Researcher: The target is the delta subunit of formate dehydrogenase from Spongiibacteraceae: MTNVTTNTLDSAEHLVRMANSIAENLRHGASSDSDAAQQVAHHLRRFWAGSMKTQLKQYVLAGGQGLSDVARQAIDLIG

The starting antibody Fv is: VH: EVQLQQSGTVLARPGASVKMSCEASGYGVSEDMIHWVKQRPGQGLEWIGAINLLDEEISYIQKFKGKAKLTAVTSTTSVYMELSSLTNEDSAVYYCTLDSHRTLSIYWGQGTLVTVSA VL: EIVLTQSPVTLSVTPGDSVSLSCRASRDVRSLLHWFQQTSHESPRLLIKYAKMLDSGIPSRFSGSGSGTDFTLSINSVETEDFGMYFCQQIHDTPDTFGGGTKLEIK

The predicted pose of the binder on its target:
Amino acid sequence: MTNVTTNTLDSAEHLVRMANSIAENLRHGASSDSDAAQQVAHHLRRFWAGSMKTQLKQYVLAGGQGLSDVARQAIDLIG
Amino acid sequence: EVQLQQSGTVLARPGASVKMSCEASGYGVSEDMIHWVKQRPGQGLEWIGAINLLDEEISYIQKFKGKAKLTAVTSTTSVYMELSSLTNEDSAVYYCTLDSHRTLSIYWGQGTLVTVSA
Amino acid sequence: EIVLTQSPVTLSVTPGDSVSLSCRASRDVRSLLHWFQQTSHESPRLLIKYAKMLDSGIPSRFSGSGSGTDFTLSINSVETEDFGMYFCQQIHDTPDTFGGGTKLEIK
């Protein structure tokens, strides 16, 4: 039996932690949560693979537990 | 801590190719983006392109499409840039940078000097 | 491509002076602009990210302001290690263009 790479690091939990970390860092320099969410959305659009963004959007549709308010707003902004 | 180690000085003739390396080390760097930047003596900084280490997606500025080729080694956080059809205008220091989405900081390698002369 | 225009090209000052460096973008880049310092023959380093956020380990005498198309890097009480080149970079649209730089030199 040949093991195909198990991609546990691509789980939604990993993506949530990454999104929250980005949101927390960008909030420090932002004038509002809305401004921070725009910067997070730009970061996600620019740097994240399409599959990662799709997984995170699906996670939000399923309830989005654990996402910070800024991260959730950003995910809504990327469509 | 994040560190970028670049390969050493290259002396090349016009028309040749050169391949240089950038090795990233540190926490979480396998999920970051590596950019390449050119700096000719006495001149500013010029963005060449980038590779996303997570999915290996690549982008180039138009000027360097067909001139530069970025690759990564699947099992490491090493990135390579190959420059082809070298001319004197390619003589420069080439930097790699790591754009960290965890720290939101940008880390620079020490640069690779490429000198093209007959 | 977004063009970044830095001014002045050269700024000559005495240690202890306070200075401001300008970066103007050809289009709205919101706050998606970074500032870098390059002293001597070393690699550039990040000073200010996202227009106004000080990077870790950067002295508080550095600050950034502005949004949209007009950005300023300020150095309060210039120190001898501050002399060198300063570059802005926008990350709003790929390619991530740099400004032409400002040289800060001792008078």
């Amino acid at each position: 039996m040949t093991n195909v790479t198990t991609n546990t690091l691509d789980s939604a939990e990993h993506l949530v932690r990454m999104a929250n970390s980005i949101a927390e860092n960008l909030r420090h320099g932002a004038s509002s949560d809305s401004d921070a969410a725009q910067q997070v959305a730009h970061h996600l659009r620019r740097f994240w693979a399409g599959s990662m963004k799709t997984q995170l959007k699906q996670y939000v549709l399923a309830g989005g537990q654990g996402l910070s308010d800024v991260a959730r707003q950003a995910i809504d902004l990327i469509g | 801590e994040v560190q970028l180690q670049q390969s050493g000085t290259v002396l090349a003739r016009p028309g040749a190719s050169v391949k240089m390396s950038c090795e990233a080390s540190g926490y979480g760097v396998s999920e970051d983006m590596i950019h390449w930047v050119k700096q000719r003596p006495g001149q500013g900084l010029e963005w060449i392109g980038a590779i996303n280490l997570l999915d290996e997606e690549i982008s180039y500025i138009q000027k360097f499409k067909g001139k530069a080729k970025l690759t990564a080694v699947t099992s490491t956080t090493s990135v390579y840039m190959e420059l082809s059809s070298l001319t004197n205008e390619d003589s420069a220091v080439y930097y790699c940078t790591l754009d960290s989405h965890r720290t939101l900081s940008i880390y620079w390698g020490q640069g690779t000097l490429v000198t093209v002369s007959a | 491509e977004i063009v970044l225009t830095q001014s002045p090209v050269t700024l000559s000052v005495t240690p202890g002076d306070s200075v401001s460096l300008s970066c103007r973008a050809s289009r709205d880049v919101r706050s998606l602009l970074h500032w870098f310092q390059q002293t001597s023959h070393e690699s550039p380093r990040l000073l200010i990210k996202y227009a106004k956020m000080l990077d870790s380990g950067i002295p508080s005498r550095f600050s950034g302001s502005g949004s949209g198309t007009d950005f300023t890097l300020s150095i309060n009480s210039v120190e001898t290690e501050d002399f060198g080149m300063y570059f802005c970079q926008q990350i709003h649209d790929t390619p991530d263009t740099f400004g032409g730089g400002t040289k800060l030199e001792i008078k």

Where does it sit?

Modeller: On a mostly helical surface. Numbering each chain sequentially, the light chain covers the target's L26, G29, H42 and R46, while the heavy chain reaches from H14 and M18 to F47 and A49. All structures and binding changes here come from computer prediction, with no laboratory measurement.

Researcher: What does heavy-chain H35→W/R102→Q do?

Modeller: Predicted binding is weaker, and the mutant has no reliable placement. Heavy-chain H35 only grazes the target's R46, and R102 its S21 and N25. Tryptophan may be too bulky there, but these faint contacts explain little.

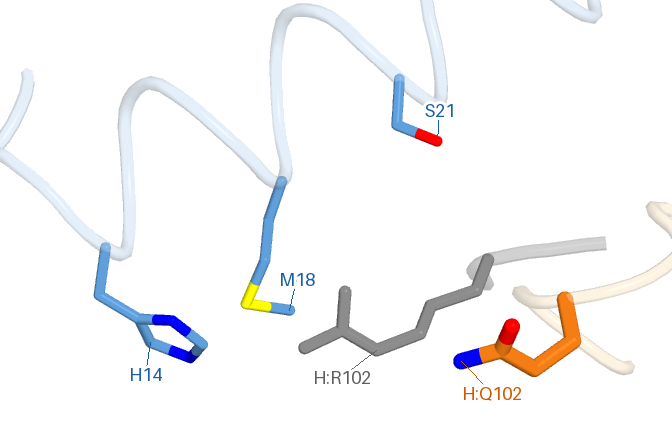
Heavy-chain R102→Q near target H14, M18 and S21, with the old side chain gray, the new one orange and target residues blue. Throughout, dashed lines are the polar contacts of just the one model drawn; some don't hold up in repeat predictions, and the text doesn't count them.

Researcher: And heavy-chain L104→S/light-chain Y50→T?

Modeller: This also weakens predicted binding, leaving the pose uncertain. The leucine in CDR-H3 and the tyrosine in CDR-L2 both rest against the target's L26, and the leucine also meets N25. Small polar replacements probably cover that hydrophobic spot poorly.

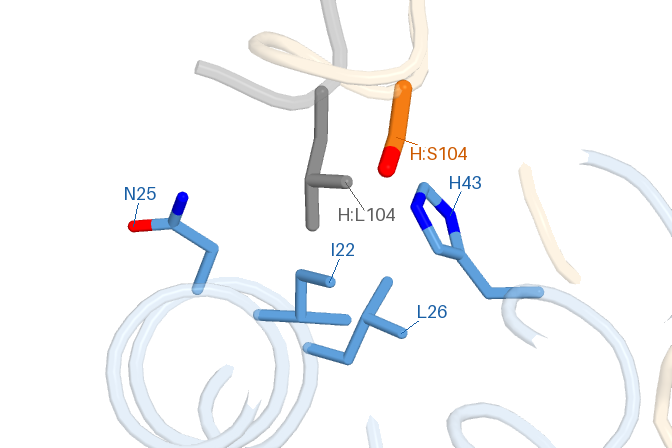
Heavy-chain L104→S with target I22, N25, L26 and H43.

Researcher: What about heavy-chain N52→L/L104→K?

Modeller: Predicted binding is weaker, again without a dependable pose. Leucine cannot reproduce the hydrogen bond from heavy-chain N52 to the backbone of target F47, and lysine would bring a charge near target L26. Either could be costly.

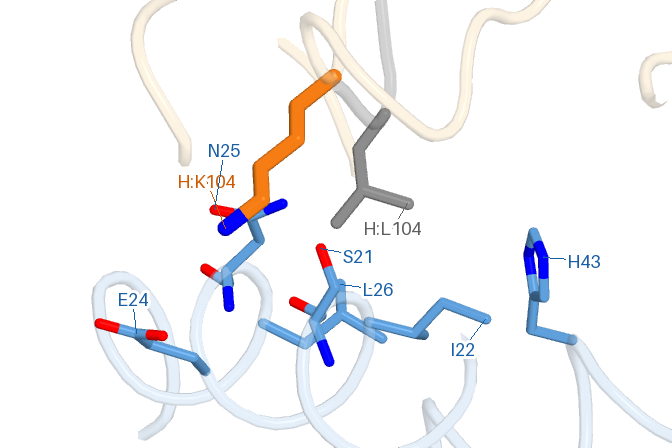
Heavy-chain L104→K, overlaid on the earlier pose, with target S21, I22, E24, N25, L26 and H43.

Researcher: How does heavy-chain T103→M/light-chain D96→G fare?

Modeller: It gives weaker predicted binding and no trustworthy arrangement. Heavy-chain T103 merely brushes the target's N25, whereas light-chain D96 in CDR-L3 forms a salt bridge with target R46. Removing that acid is the likelier cause.

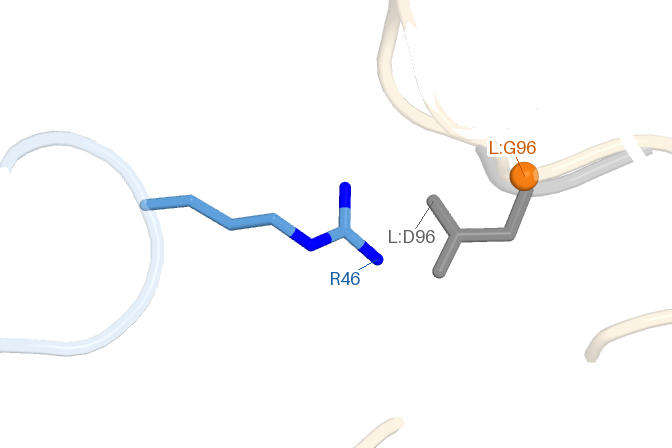
Light-chain D96→G, overlaid on the earlier pose, with target R46.

Researcher: What happens with light-chain L32→N/M53→Q?

Modeller: Predicted binding is about the same, so the starting design stays. Asparagine lies against the target's H42 as leucine does. Glutamine trades methionine's packing on target L26 and G29 for a hydrogen bond to the backbone of N25, perhaps an even exchange.

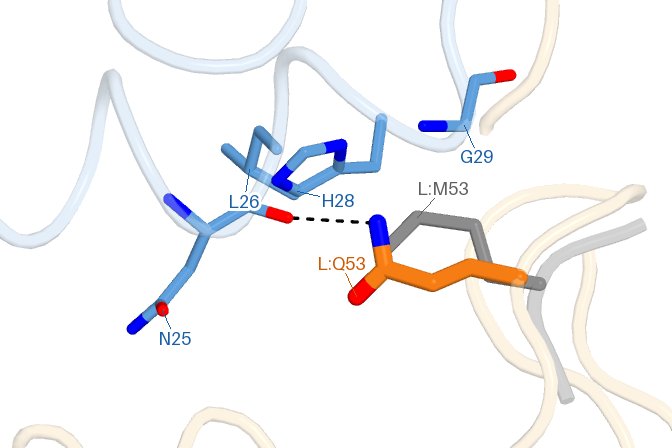
Light-chain M53→Q with target N25, L26, H28 and G29.

Researcher: And heavy-chain H101→S/light-chain S31→T?

Modeller: Predicted binding is much stronger, making this the best design so far. In CDR-H3, histidine leans on the target's M18 and H43; serine instead meets F47 and hydrogen-bonds to H43 through its backbone. In CDR-L1, threonine turns a glancing contact with target Q39 into a hydrogen bond.

The heavy chain also gathers around target R46: M33 packs against it, H35 hydrogen-bonds to it, and N52 switches to its backbone from that of F47. Heavy-chain L54 leaves target M52, and light-chain H92 loses its bond to target H42. The smaller serine may allow this reseating, though neither swap can be credited alone.

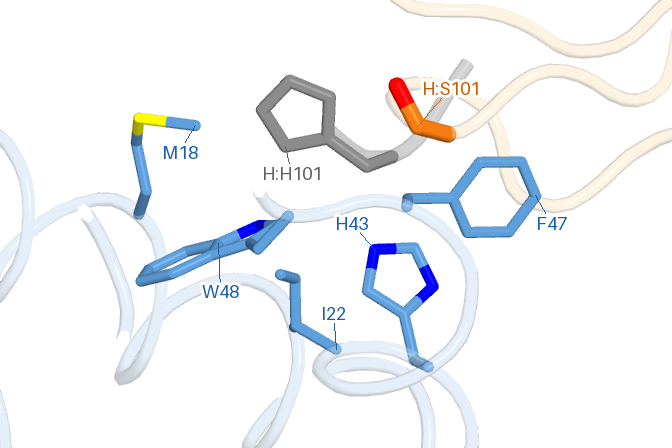
Heavy-chain H101→S with target M18, I22, H43, F47 and W48.

Researcher: From there, what does light-chain R30→H/Y50→T do?

Modeller: It makes predicted binding much weaker. Histidine scarcely reaches the target's Q38, which arginine lies along. Threonine keeps tyrosine's contact with target Q39 but misses L26. Nearby, light-chain K52 loses a hydrogen bond to target S31, and light-chain M53 leaves target G29, suggesting that CDR-L2 loosens as a whole.

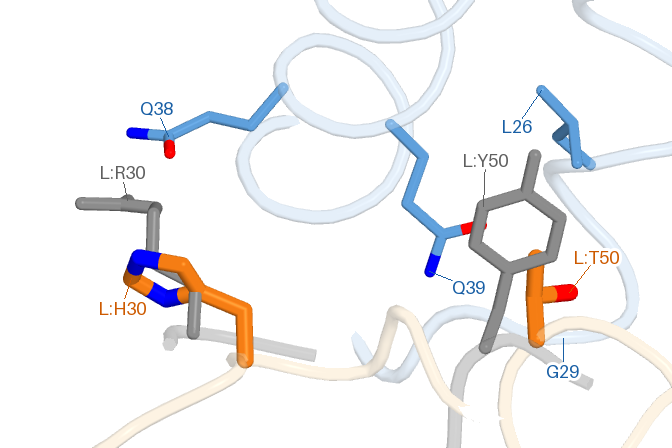
Light-chain Y50→T/R30→H with target L26, G29, Q38 and Q39.

Researcher: What about heavy-chain S101→A/light-chain I91→G?

Modeller: Predicted binding is far weaker, and no pose is convincing. The serine meets the target's F47 and H43, while the CDR-L3 isoleucine packs against target H42 and bonds to it through its backbone. Both replacements could still make backbone bonds, so lost packing or added flexibility from glycine is a plausible cause.

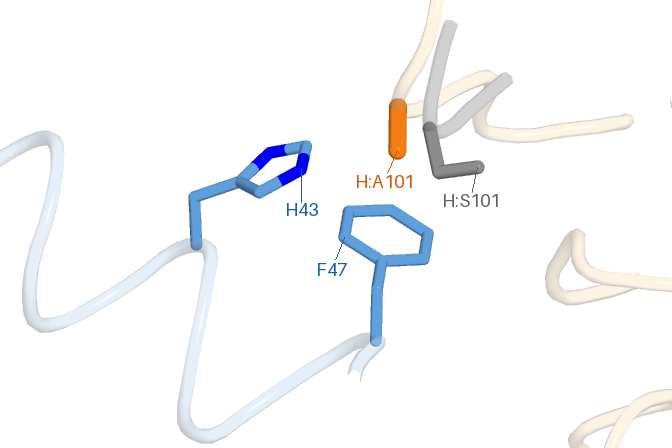
Heavy-chain S101→A, overlaid on the earlier pose, with target H43 and F47.

Researcher: And light-chain R30→Q/I91→H?

Modeller: The mutant is weaker in predicted binding. Glutamine only skims the target's Q38. Histidine retains the backbone bond to target H42 but packs against R46 instead, so both of the original packing contacts fade.

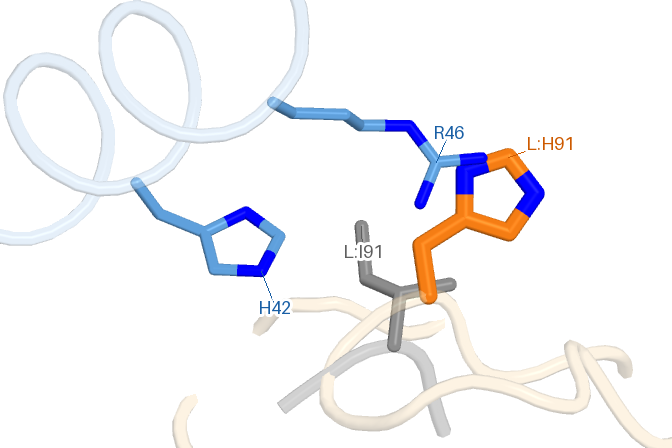
Light-chain I91→H with target H42 and R46.

Researcher: How does heavy-chain E56→L/light-chain R30→L fare?

Modeller: Predicted binding is stronger, and it becomes the best design so far. Neither residue at heavy-chain 56 makes lasting contact. Light-chain L30 keeps the packing on target Q38, and neighbouring T31 now reaches target D35, while heavy-chain L54 slips off target A49. Leucine may suit the nonpolar stem of Q38, but the distant swap could also contribute.

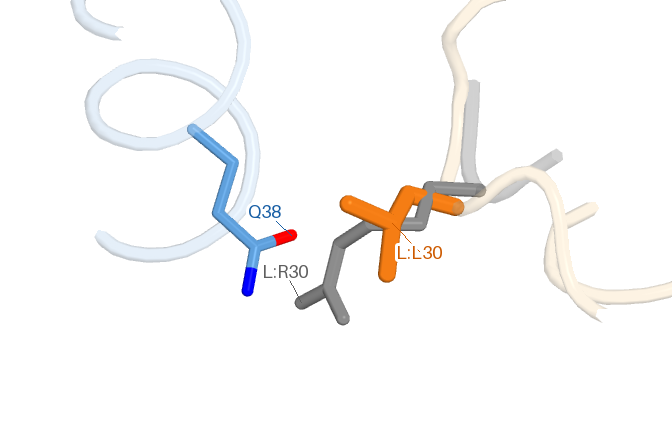
Light-chain R30→L with target Q38.

Researcher: What happens with light-chain L30→E/Y50→H?

Modeller: Predicted binding weakens. Glutamate still meets the target's Q38, and histidine its L26 and Q39, so the contacts offer no explanation. More polar side chains may simply be costlier to bury there.

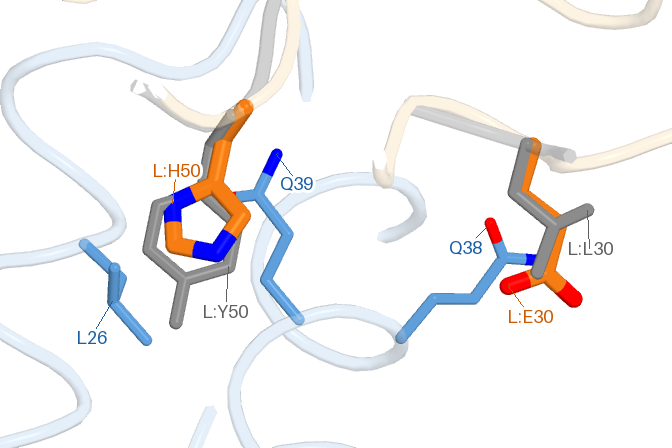
Light-chain Y50→H/L30→E with target L26, Q38 and Q39.

Researcher: And heavy-chain G28→D/light-chain T94→S?

Modeller: This pair gives stronger predicted binding and is carried forward as the best design so far. Neither position, in CDR-H1 and CDR-L3 respectively, touches the target consistently before or after. Heavy-chain L54 does return to target A49, so an indirect effect on loop shape is possible, but the cause is unclear.

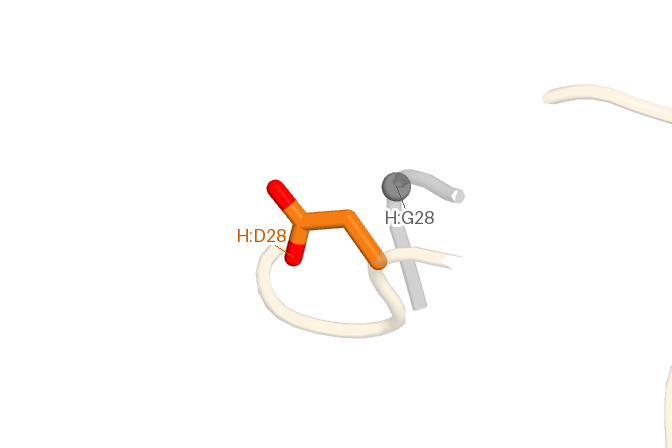
Heavy-chain G28→D, with no target residue near enough to draw.

Researcher: What does light-chain M53→S/H92→T do?

Modeller: It leaves predicted binding essentially unchanged and is not kept. Serine gives up packing on the target's L26 and G29, only grazing G29 and A30, and threonine drops a faint contact with target H42. At target R46, a backbone bond from light-chain I91 appears as the bond from heavy-chain H35 goes. Both swapped positions look tolerant.

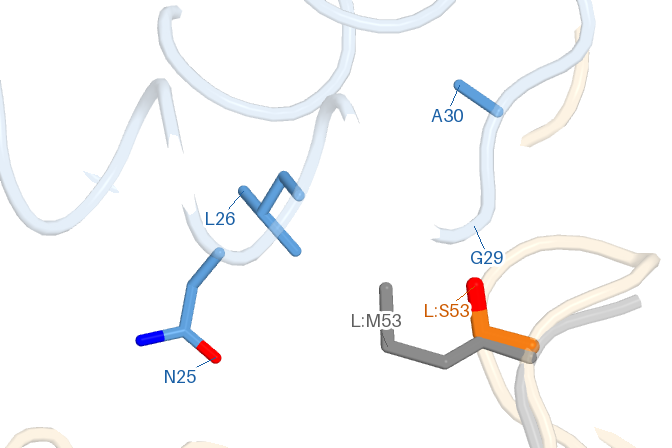
Light-chain M53→S with target N25, L26, G29 and A30.

Researcher: What about heavy-chain D99→E/light-chain L32→R?

Modeller: Predicted binding is much weaker. Glutamate preserves the CDR-H3 aspartate's salt bridge with target R46 and its packing on F47. Arginine stays against target H42 and adds hydrogen bonds to Q39 and the Q38 backbone. However, heavy-chain H35 and N52 both release target R46, with N52 returning to the backbone of target F47. The longer side chains may displace the heavy chain, outweighing the new bonds.

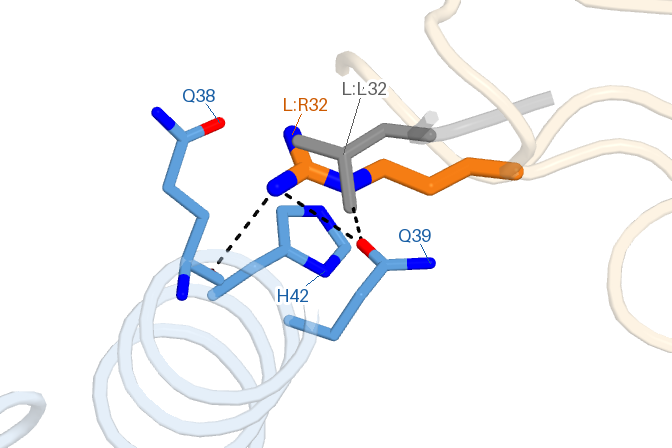
Light-chain L32→R with target Q38, Q39 and H42.

Researcher: And heavy-chain D99→I/S101→Y?

Modeller: The pose shifts and predicted binding is far weaker. Isoleucine still meets the target's F47 but cannot form the salt bridge, and tyrosine leaves F47 for M18 and I22. Heavy-chain M33, H35 and N52 all lose target R46. Both the missing charge and the added bulk could be responsible.

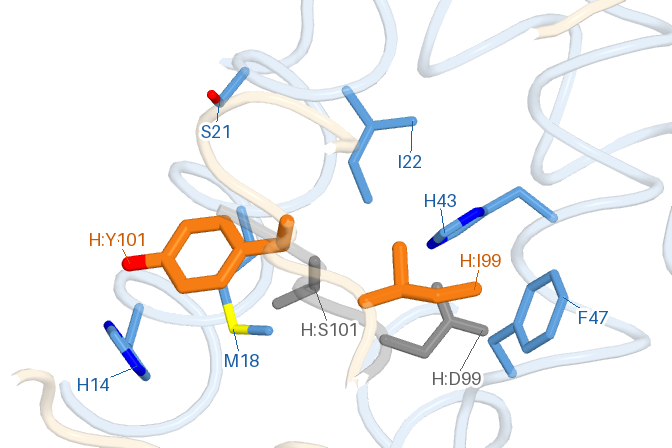
Heavy-chain S101→Y/D99→I, with the old binder overlaid on the new pose, beside target H14, M18, S21, I22, H43 and F47.

Researcher: How does light-chain L32→D/Y50→L fare?

Modeller: Much weaker binding is predicted, with the antibody repositioned. Aspartate gains a hydrogen bond to the target's H42 but stops packing on Q39. Leucine at 50 touches target Q39 and H42 while abandoning L26. Light-chain L30 also leaves target Q38, and heavy-chain N52 leaves target R46. New backbone bonds elsewhere apparently do not compensate.

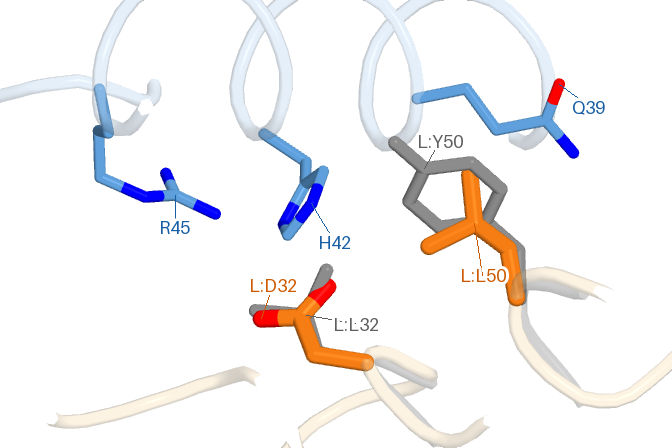
Light-chain L32→D/Y50→L, with the old binder overlaid on the new pose, beside target Q39, H42 and R45.

Researcher: What happens with heavy-chain L54→Y/D99→S?

Modeller: Predicted binding becomes far weaker, and the pose moves. Tyrosine extends the CDR-H2 contact from the target's A49 to M52, but serine forfeits the salt bridge. As with isoleucine at 99, heavy-chain M33, H35 and N52 lose target R46 while heavy-chain E31 bonds to target H14. That repetition suggests the acid holds the heavy chain in position.

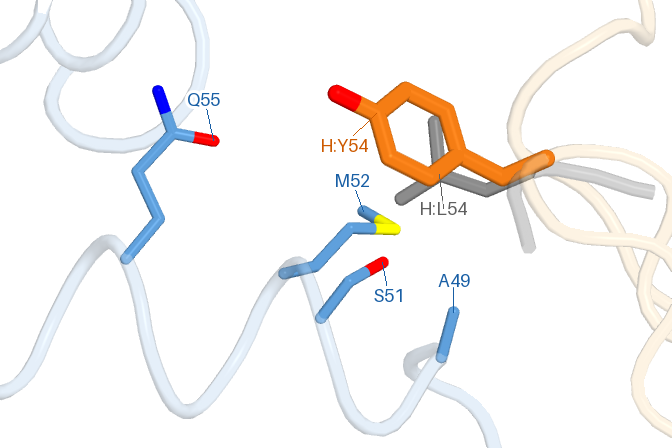
Heavy-chain L54→Y, with the old binder overlaid on the new pose, beside target A49, S51, M52 and Q55.

Researcher: And heavy-chain N52→Q/light-chain Y50→R?

Modeller: Predicted binding is much weaker. Glutamine bonds to the target backbone at F47 as well as R46, yet heavy-chain H35 loses its bond to target R46. Arginine keeps target L26 but misses Q39, and light-chain L30 and T31 come away from target Q38 and D35. A flexible, charged side chain probably replaces the flat ring poorly, though glutamine's extra length may matter too.

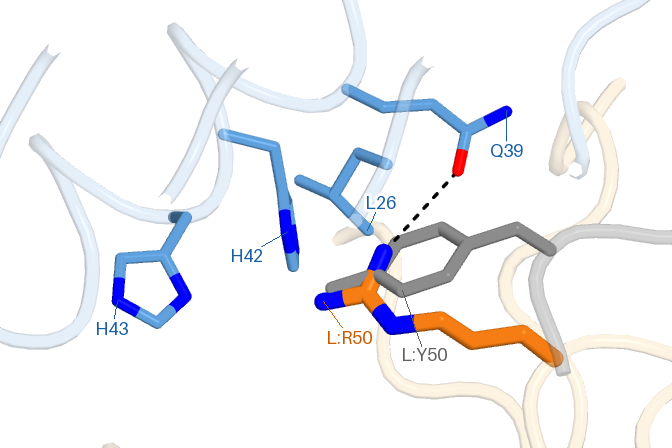
Light-chain Y50→R with target L26, Q39, H42 and H43.

Researcher: Which design is best overall?

Modeller: The one carrying heavy-chain G28→D/E56→L/H101→S and light-chain R30→L/S31→T/T94→S. Its predicted binding is much stronger than the starting design's, and its modelled interface is confident: VH: EVQLQQSGTVLARPGASVKMSCEASGYDVSEDMIHWVKQRPGQGLEWIGAINLLDLEISYIQKFKGKAKLTAVTSTTSVYMELSSLTNEDSAVYYCTLDSSRTLSIYWGQGTLVTVSA VL: EIVLTQSPVTLSVTPGDSVSLSCRASRDVLTLLHWFQQTSHESPRLLIKYAKMLDSGIPSRFSGSGSGTDFTLSINSVETEDFGMYFCQQIHDSPDTFGGGTKLEIK

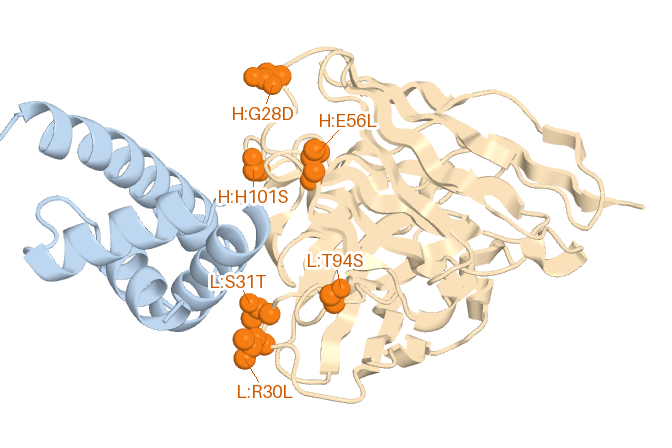
The final complex, with the target pale blue, the binder pale orange and side chains that differ from the start as orange spheres.

Researcher: What does this target want from a binder?

Modeller: The predictions favor surrounding the target's R46, with aspartates at heavy-chain 99 and light-chain 96, hydrogen bonds from heavy-chain H35 and N52, and packing from heavy-chain M33. Beside target F47, they favor a small serine at heavy-chain 101.

Elsewhere they favor mostly nonpolar cover: light-chain Y50 and heavy-chain L104 on target L26, light-chain I91 and L32 on target H42, and light-chain L30 on target Q38, with light-chain T31 hydrogen-bonding to target Q39. Light-chain 53 and 92 appear more forgiving.

Because swaps come in pairs, individual preferences remain inferences. Still, the predictions argue against removing the acids at target R46 or lengthening heavy-chain D99, putting a ring at heavy-chain 101, charging light-chain 32, or replacing light-chain Y50. Extra hydrogen bonds do not strengthen predicted binding in the mutants that disturb the grip on target R46.